# Nanobody substitutions against a Prolixibacter IS200-like transposase domain

The nanobody covered a surface made of histidine-rich strands, neighbouring helices and a connecting loop on its target, a transposase IS200-like domain-containing protein from Prolixibacter. All structures and outcomes here were computed, and none was tested by experiment.

Target sequence: MGQSLAKLYIHLTFGTKNRAPSIIPALKPKLEVFIDGILEKLESPSIHTHVDPDHMHILFSLSKDQALATVVKAIKEQSTQWMKEQGIDAFAWQTGYAAFTVSSSNVDYLKKYILNQQEHHQKISFREEVEEFIKQYQILEYDGEYFWN

Starting binder: QVQLQESGGGLEQAGDSLRLSCAASGLTVSENSMGWFRQAPGKEREFVAYITGYRGSKYYTNSVKGRFTISRDNAKNTVYLQMNSLKPEDTAVYYCARALLFFGRVVATGDDYWGQGTQVTVSS

Numbering runs sequentially along each chain and follows no antibody scheme.

Design 1. Our model suggested that F103Q hindered recognition of the target. In CDR3, Phe103 had rested against the target's His11, His48, His50, His57, Ile58 and Leu59. The glutamine variant could not be placed reliably, perhaps because a flexible amide was a poor substitute for a ring against these strands. The starting binder remained the running best.

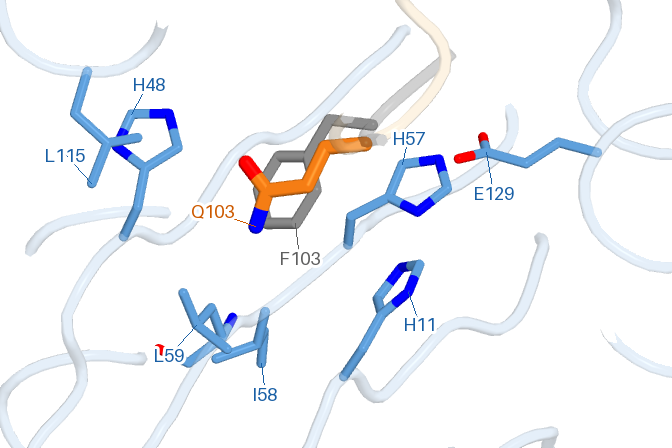
F103Q near target His11, His48 and Leu59, with the old side chain gray, the new one orange and target residues blue. These views use one predicted model apiece and draw its polar contacts as dashes; the text counts only contacts that most of the models share.

Design 2. The F102N variant was predicted to lose affinity and was dropped. Phe102 of CDR3 had touched the target's His11, Leu59, Val102 and Leu110. No dependable complex emerged with asparagine, which was probably too small and polar for this mostly hydrophobic patch.

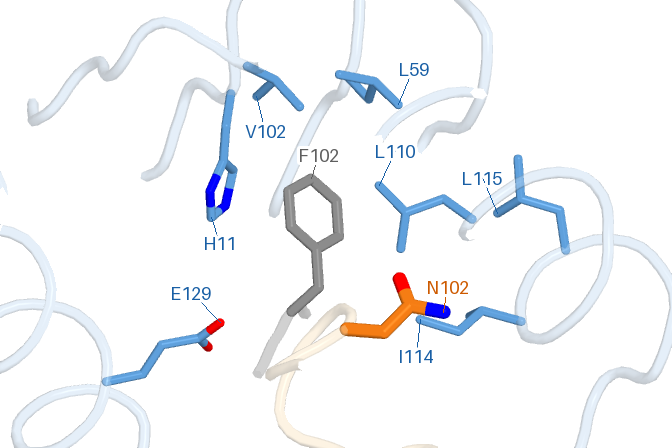
F102N beside target His11, Leu59, Val102 and Leu110.

Design 3. Relative to the running best, G53L strengthened the predicted association and was kept. Gly53 in CDR2 had made no lasting contact. Leu53 lay against the target's Lys135 and formed a backbone hydrogen bond to its Glu132. Leucine may have helped by covering the hydrocarbon stem of the lysine and stiffening the loop.

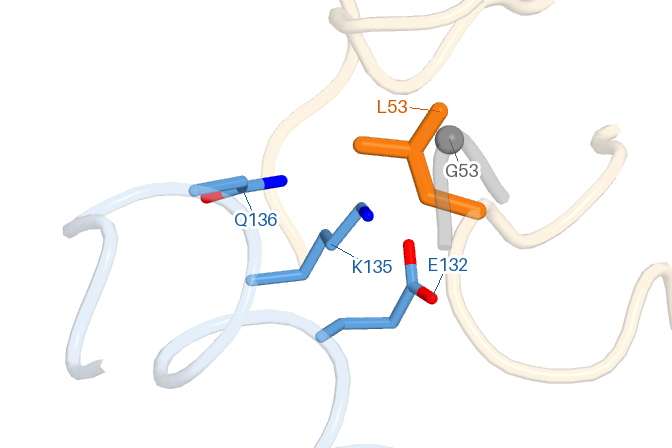
G53L with target Glu132, Lys135 and Gln136.

Design 4. Under Y59M/L100M, computed affinity went down sharply, and the pair was discarded. Tyr59 of CDR2 had met the target's Gln122 and Ile124 and hydrogen-bonded to its Glu128, while Leu100 of CDR3 had touched target Phe133. The variant's placement was uncertain. Methionine lacks the tyrosine hydroxyl, but neither substitution could be blamed alone.

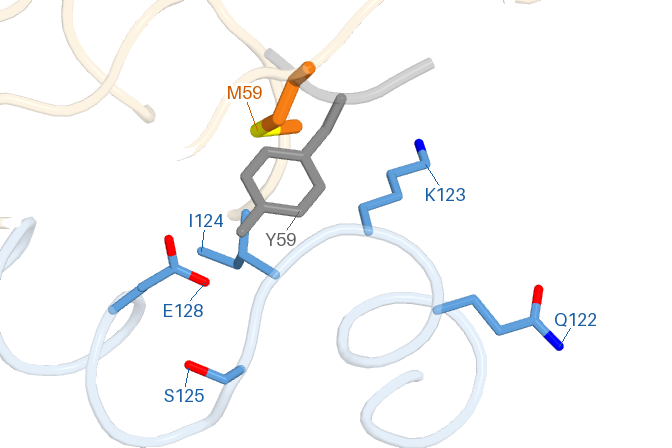
Y59M near target Gln122, Ile124 and Glu128.

Design 5. Adding L53D/S57K was expected to make binding much weaker, and neither was retained. In CDR2, Leu53 had covered target Lys135 and Ser57 had hydrogen-bonded to target Glu128. Although both new charges looked complementary to those partners, no convincing complex resulted. Lost packing or a crowded serine site may have outweighed any attraction.

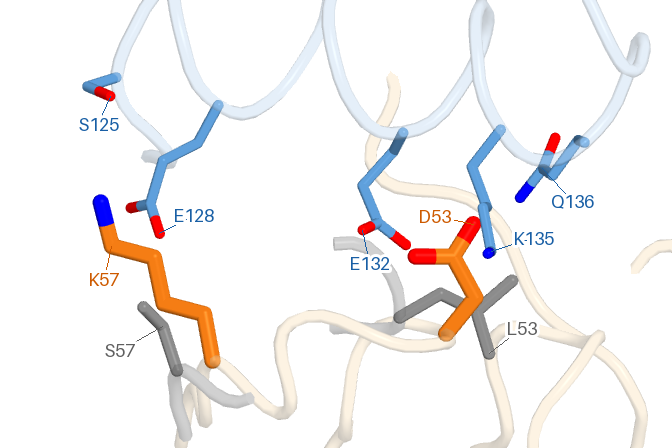
L53D/S57K with target Glu128, Glu132 and Lys135.

Design 6. The T109E variant was predicted to bind far less tightly than the running best and was set aside. Thr109 in CDR3 had only grazed the target's Asn106 and Tyr109, and the variant had no well-defined binding mode. Such light contacts did not explain so large a loss.

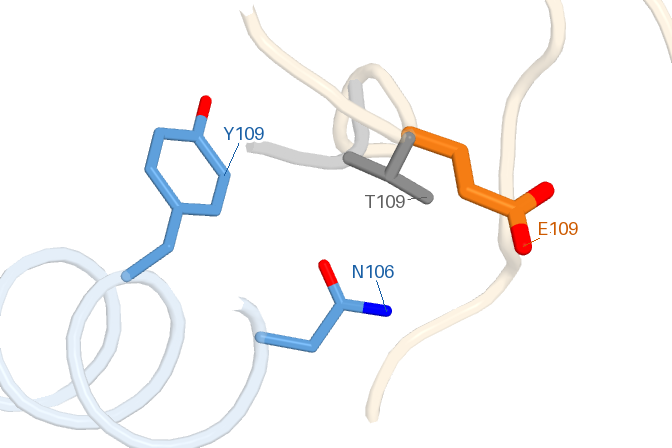
T109E beside target Asn106 and Tyr109.

Design 7. Our model suggested that T52R severely hindered recognition, so threonine stayed. Thr52 of CDR2 had sat against target Glu132. The arginine variant could not be positioned with confidence despite the acidic surroundings, possibly because its long side chain lacked room.

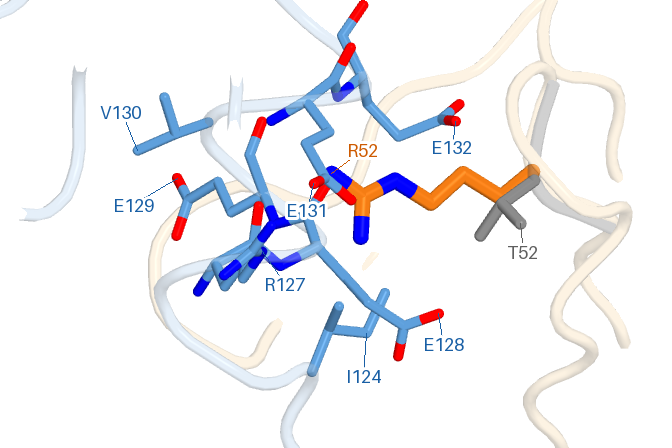
T52R near target Glu128, Glu129 and Glu132.

Design 8. The L53Y variant lost predicted affinity and was not kept. Leu53 had engaged the target's Glu132 and Lys135, whereas tyrosine gave no trustworthy arrangement. Taken with the glycine comparison, this suggested that a medium aliphatic side chain suited the site better than a large ring or no side chain.

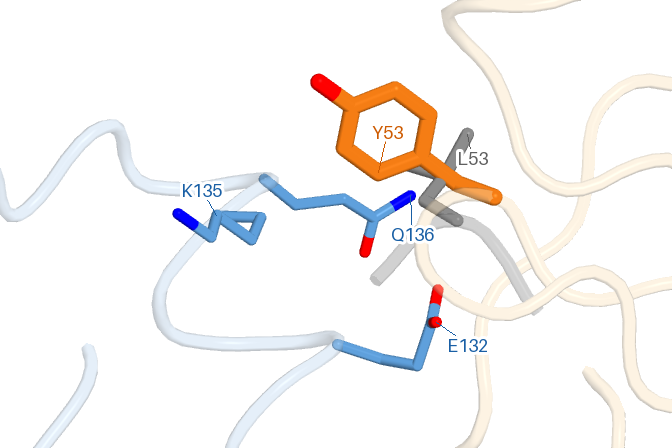
L53Y with target Glu132, Lys135 and Gln136.

Design 9. Relative to the running best, Y54V strengthened the modelled association and was carried forward. Tyr54 in CDR2 had touched the target's Glu131, Lys135 and Tyr142. Valine gave up Tyr142 but kept the others, along with the backbone hydrogen bond to target Glu132. Elsewhere, binder Phe102 traded the target's Val102 and Phe133 for its Ile114. The smaller residue may have let the binder settle differently.

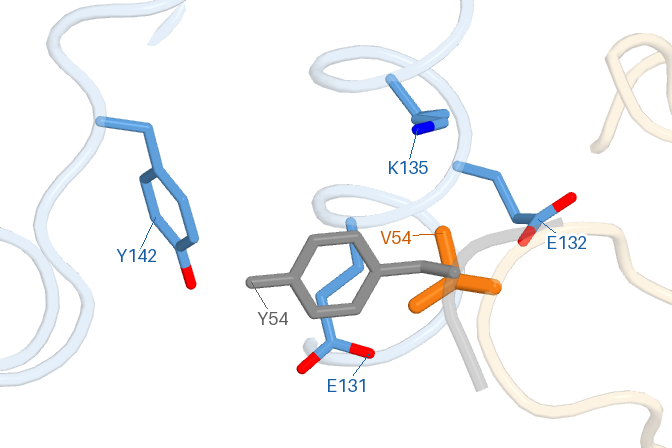
Y54V beside target Glu131, Lys135 and Tyr142.

Design 10. Under L101R/F102E, predicted affinity fell steeply, and the pair was rejected. In CDR3, Leu101 had lain against the target's Ile124, Glu129 and Glu132, and Phe102 against its His11, Leu59, Leu110 and Ile114. The variant's contacts could not be established. Burying charges here was probably costly, though the two effects were not separated.

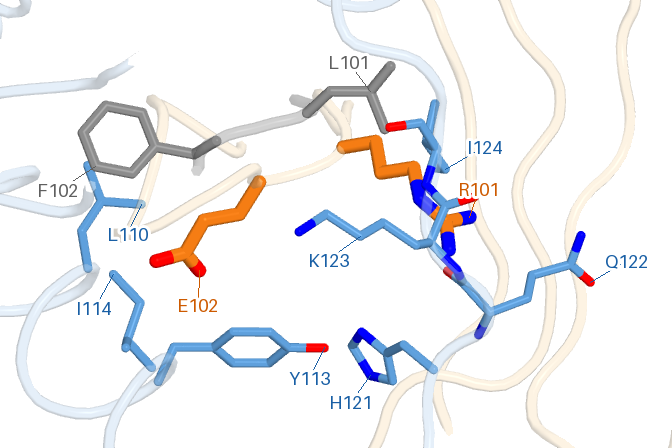
L101R/F102E near target Leu110, Ile114 and Ile124.

Design 11. Adding A108P was expected to leave binding about the same, and the running best stood. Alanine and proline alike merely brushed target Tyr109, consistent with a peripheral CDR3 position that tolerated a more rigid backbone.

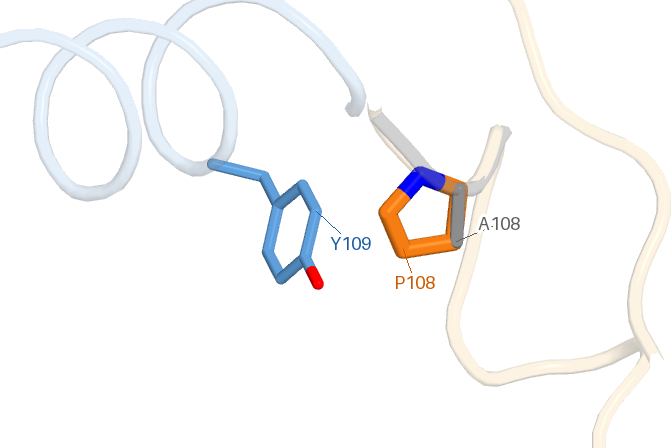
A108P beside target Tyr109.

Design 12. The R105I variant was predicted to bind about as well as the running best and was not adopted. Arg105 of CDR3 had skimmed the target's Tyr113, Ile114, Gln117 and His121. Isoleucine sat more firmly on the first two, but binder Leu100 lost contact with target Phe133, so gains and losses may have cancelled.

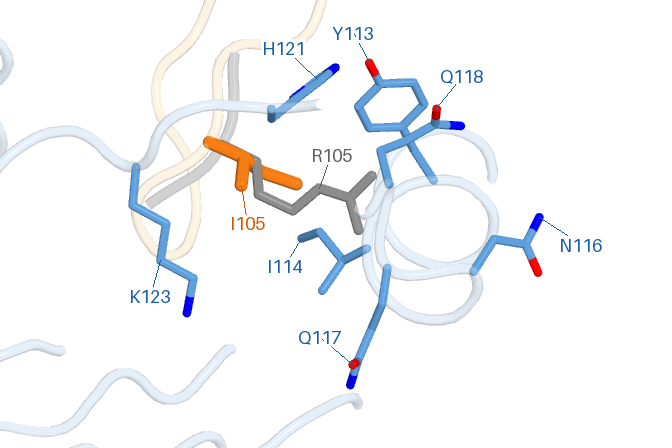
R105I with target Tyr113, Ile114, Gln117 and His121.

Design 13. Our model suggested that V107Y had little effect on recognition, and valine stayed. Val107 in CDR3 had contacted the target's Tyr109, Leu110 and Tyr113, of which tyrosine kept the last two. Among other shifts, framework Glu44 gained a hydrogen bond to target Tyr113 while binder Phe102 left target Ile114, in what appeared to be an even trade.

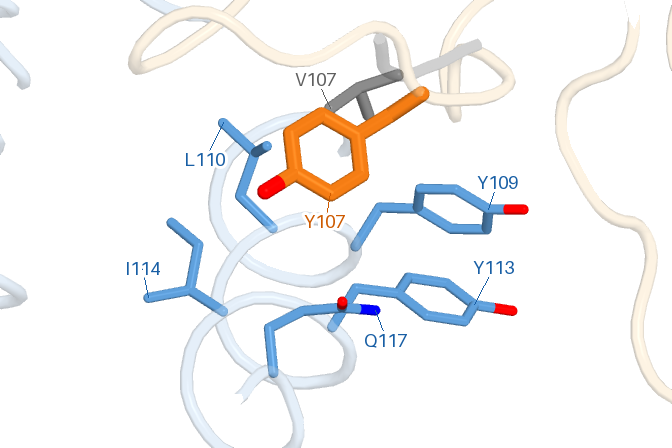
V107Y near target Tyr109, Leu110 and Tyr113.

Design 14. The L101I/T109E variant gained predicted affinity and became the running best. Like leucine, Ile101 met the target's Ile124, Glu129 and Glu132. Thr109 had grazed target Asn106, and Glu109 only lightly touched that residue and target Tyr109. These contacts did not explain the gain. T109E alone had fared much worse before Y54V was present, so its effect may have depended on context, and neither substitution could take sole credit.

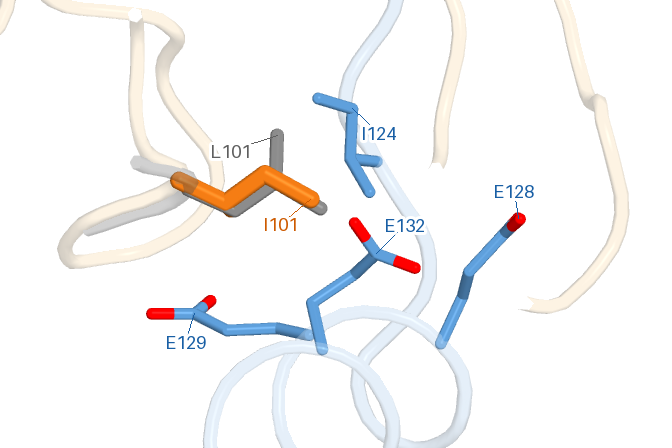
L101I with target Ile124, Glu129 and Glu132.

Design 15. Relative to the running best, Y50V strengthened the computed association and was kept. Tyr50 in CDR2 had touched target Ile124 and hydrogen-bonded to target Glu132, whereas valine made no persistent contact. The binder's Thr52 and Tyr59 also lost contacts, but its Phe102, Phe103 and Arg105 reached the target's Val102, Leu110 and Glu119, respectively. Removing bulk may have allowed CDR3 to seat more closely.

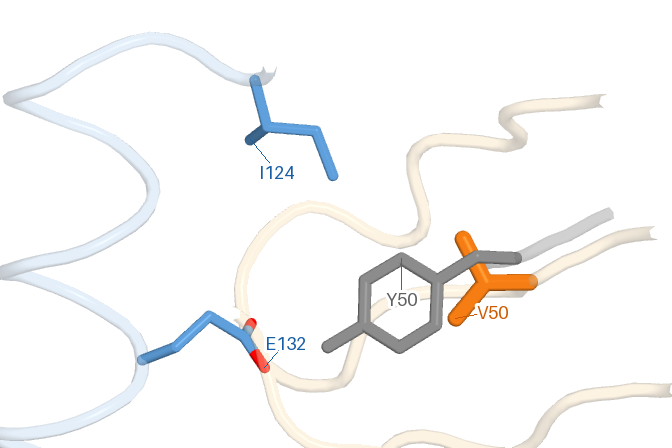
Y50V near target Ile124 and Glu132.

Design 16. Under R55T, predicted affinity went down, and arginine was retained. Arg55 of CDR2 had lain along target Glu128 and formed a salt bridge with target Glu131, despite the like charge of target Arg127 nearby. Threonine hydrogen-bonded to Glu128, while binder Ser57 lost its own bond to that residue. The missing salt bridge probably contributed to the decline.

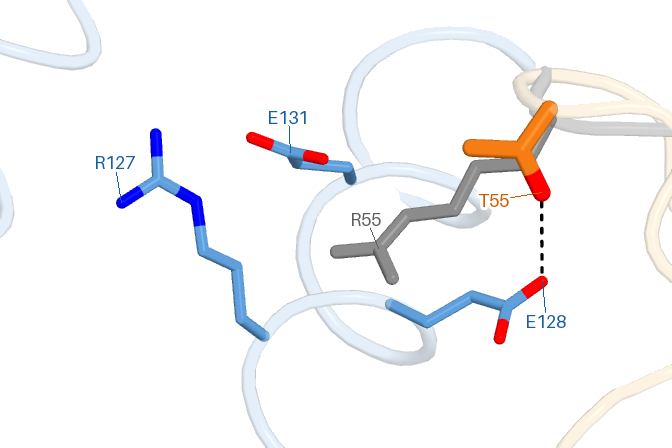
R55T beside target Arg127, Glu128 and Glu131.

The overall best was design 15, carrying Y50V/G53L/Y54V/L101I/T109E. It was predicted to bind far better than the starting binder, with a confidently modelled interface.

Final binder: QVQLQESGGGLEQAGDSLRLSCAASGLTVSENSMGWFRQAPGKEREFVAVITLVRGSKYYTNSVKGRFTISRDNAKNTVYLQMNSLKPEDTAVYYCARALIFFGRVVAEGDDYWGQGTQVTVSS

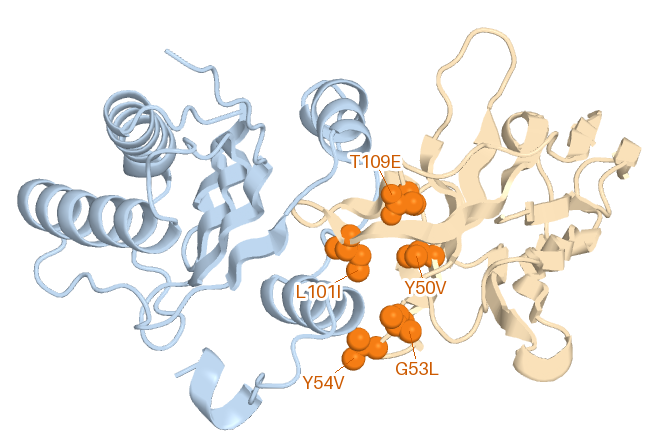
The final complex, with the target pale blue, the binder pale orange and the side chains that differ from the start as orange spheres.

Against this target, the predictions favored a hydrophobic CDR3 tip. Binder Phe102 and Phe103 covered the target's strands around His11 and Leu59, an aliphatic residue at binder position 101 lay on target Ile124, and the loop backbone hydrogen-bonded to target Ile124 and Glu129. In CDR2 they favored valine at 50 and 54, leucine at 53 against target Lys135, and Arg55 paired with target Glu131. The binder's Thr52, Ser57 and Tyr59 supplied hydrogen bonds to target Glu128, while its positions 105, 107 and 108 tolerated the substitutions tried without benefit. The predictions argued against polar or charged replacements at the CDR3 tip, tyrosine at 50, 53 or 54, and long basic side chains added to CDR2 simply because the target is acidic nearby.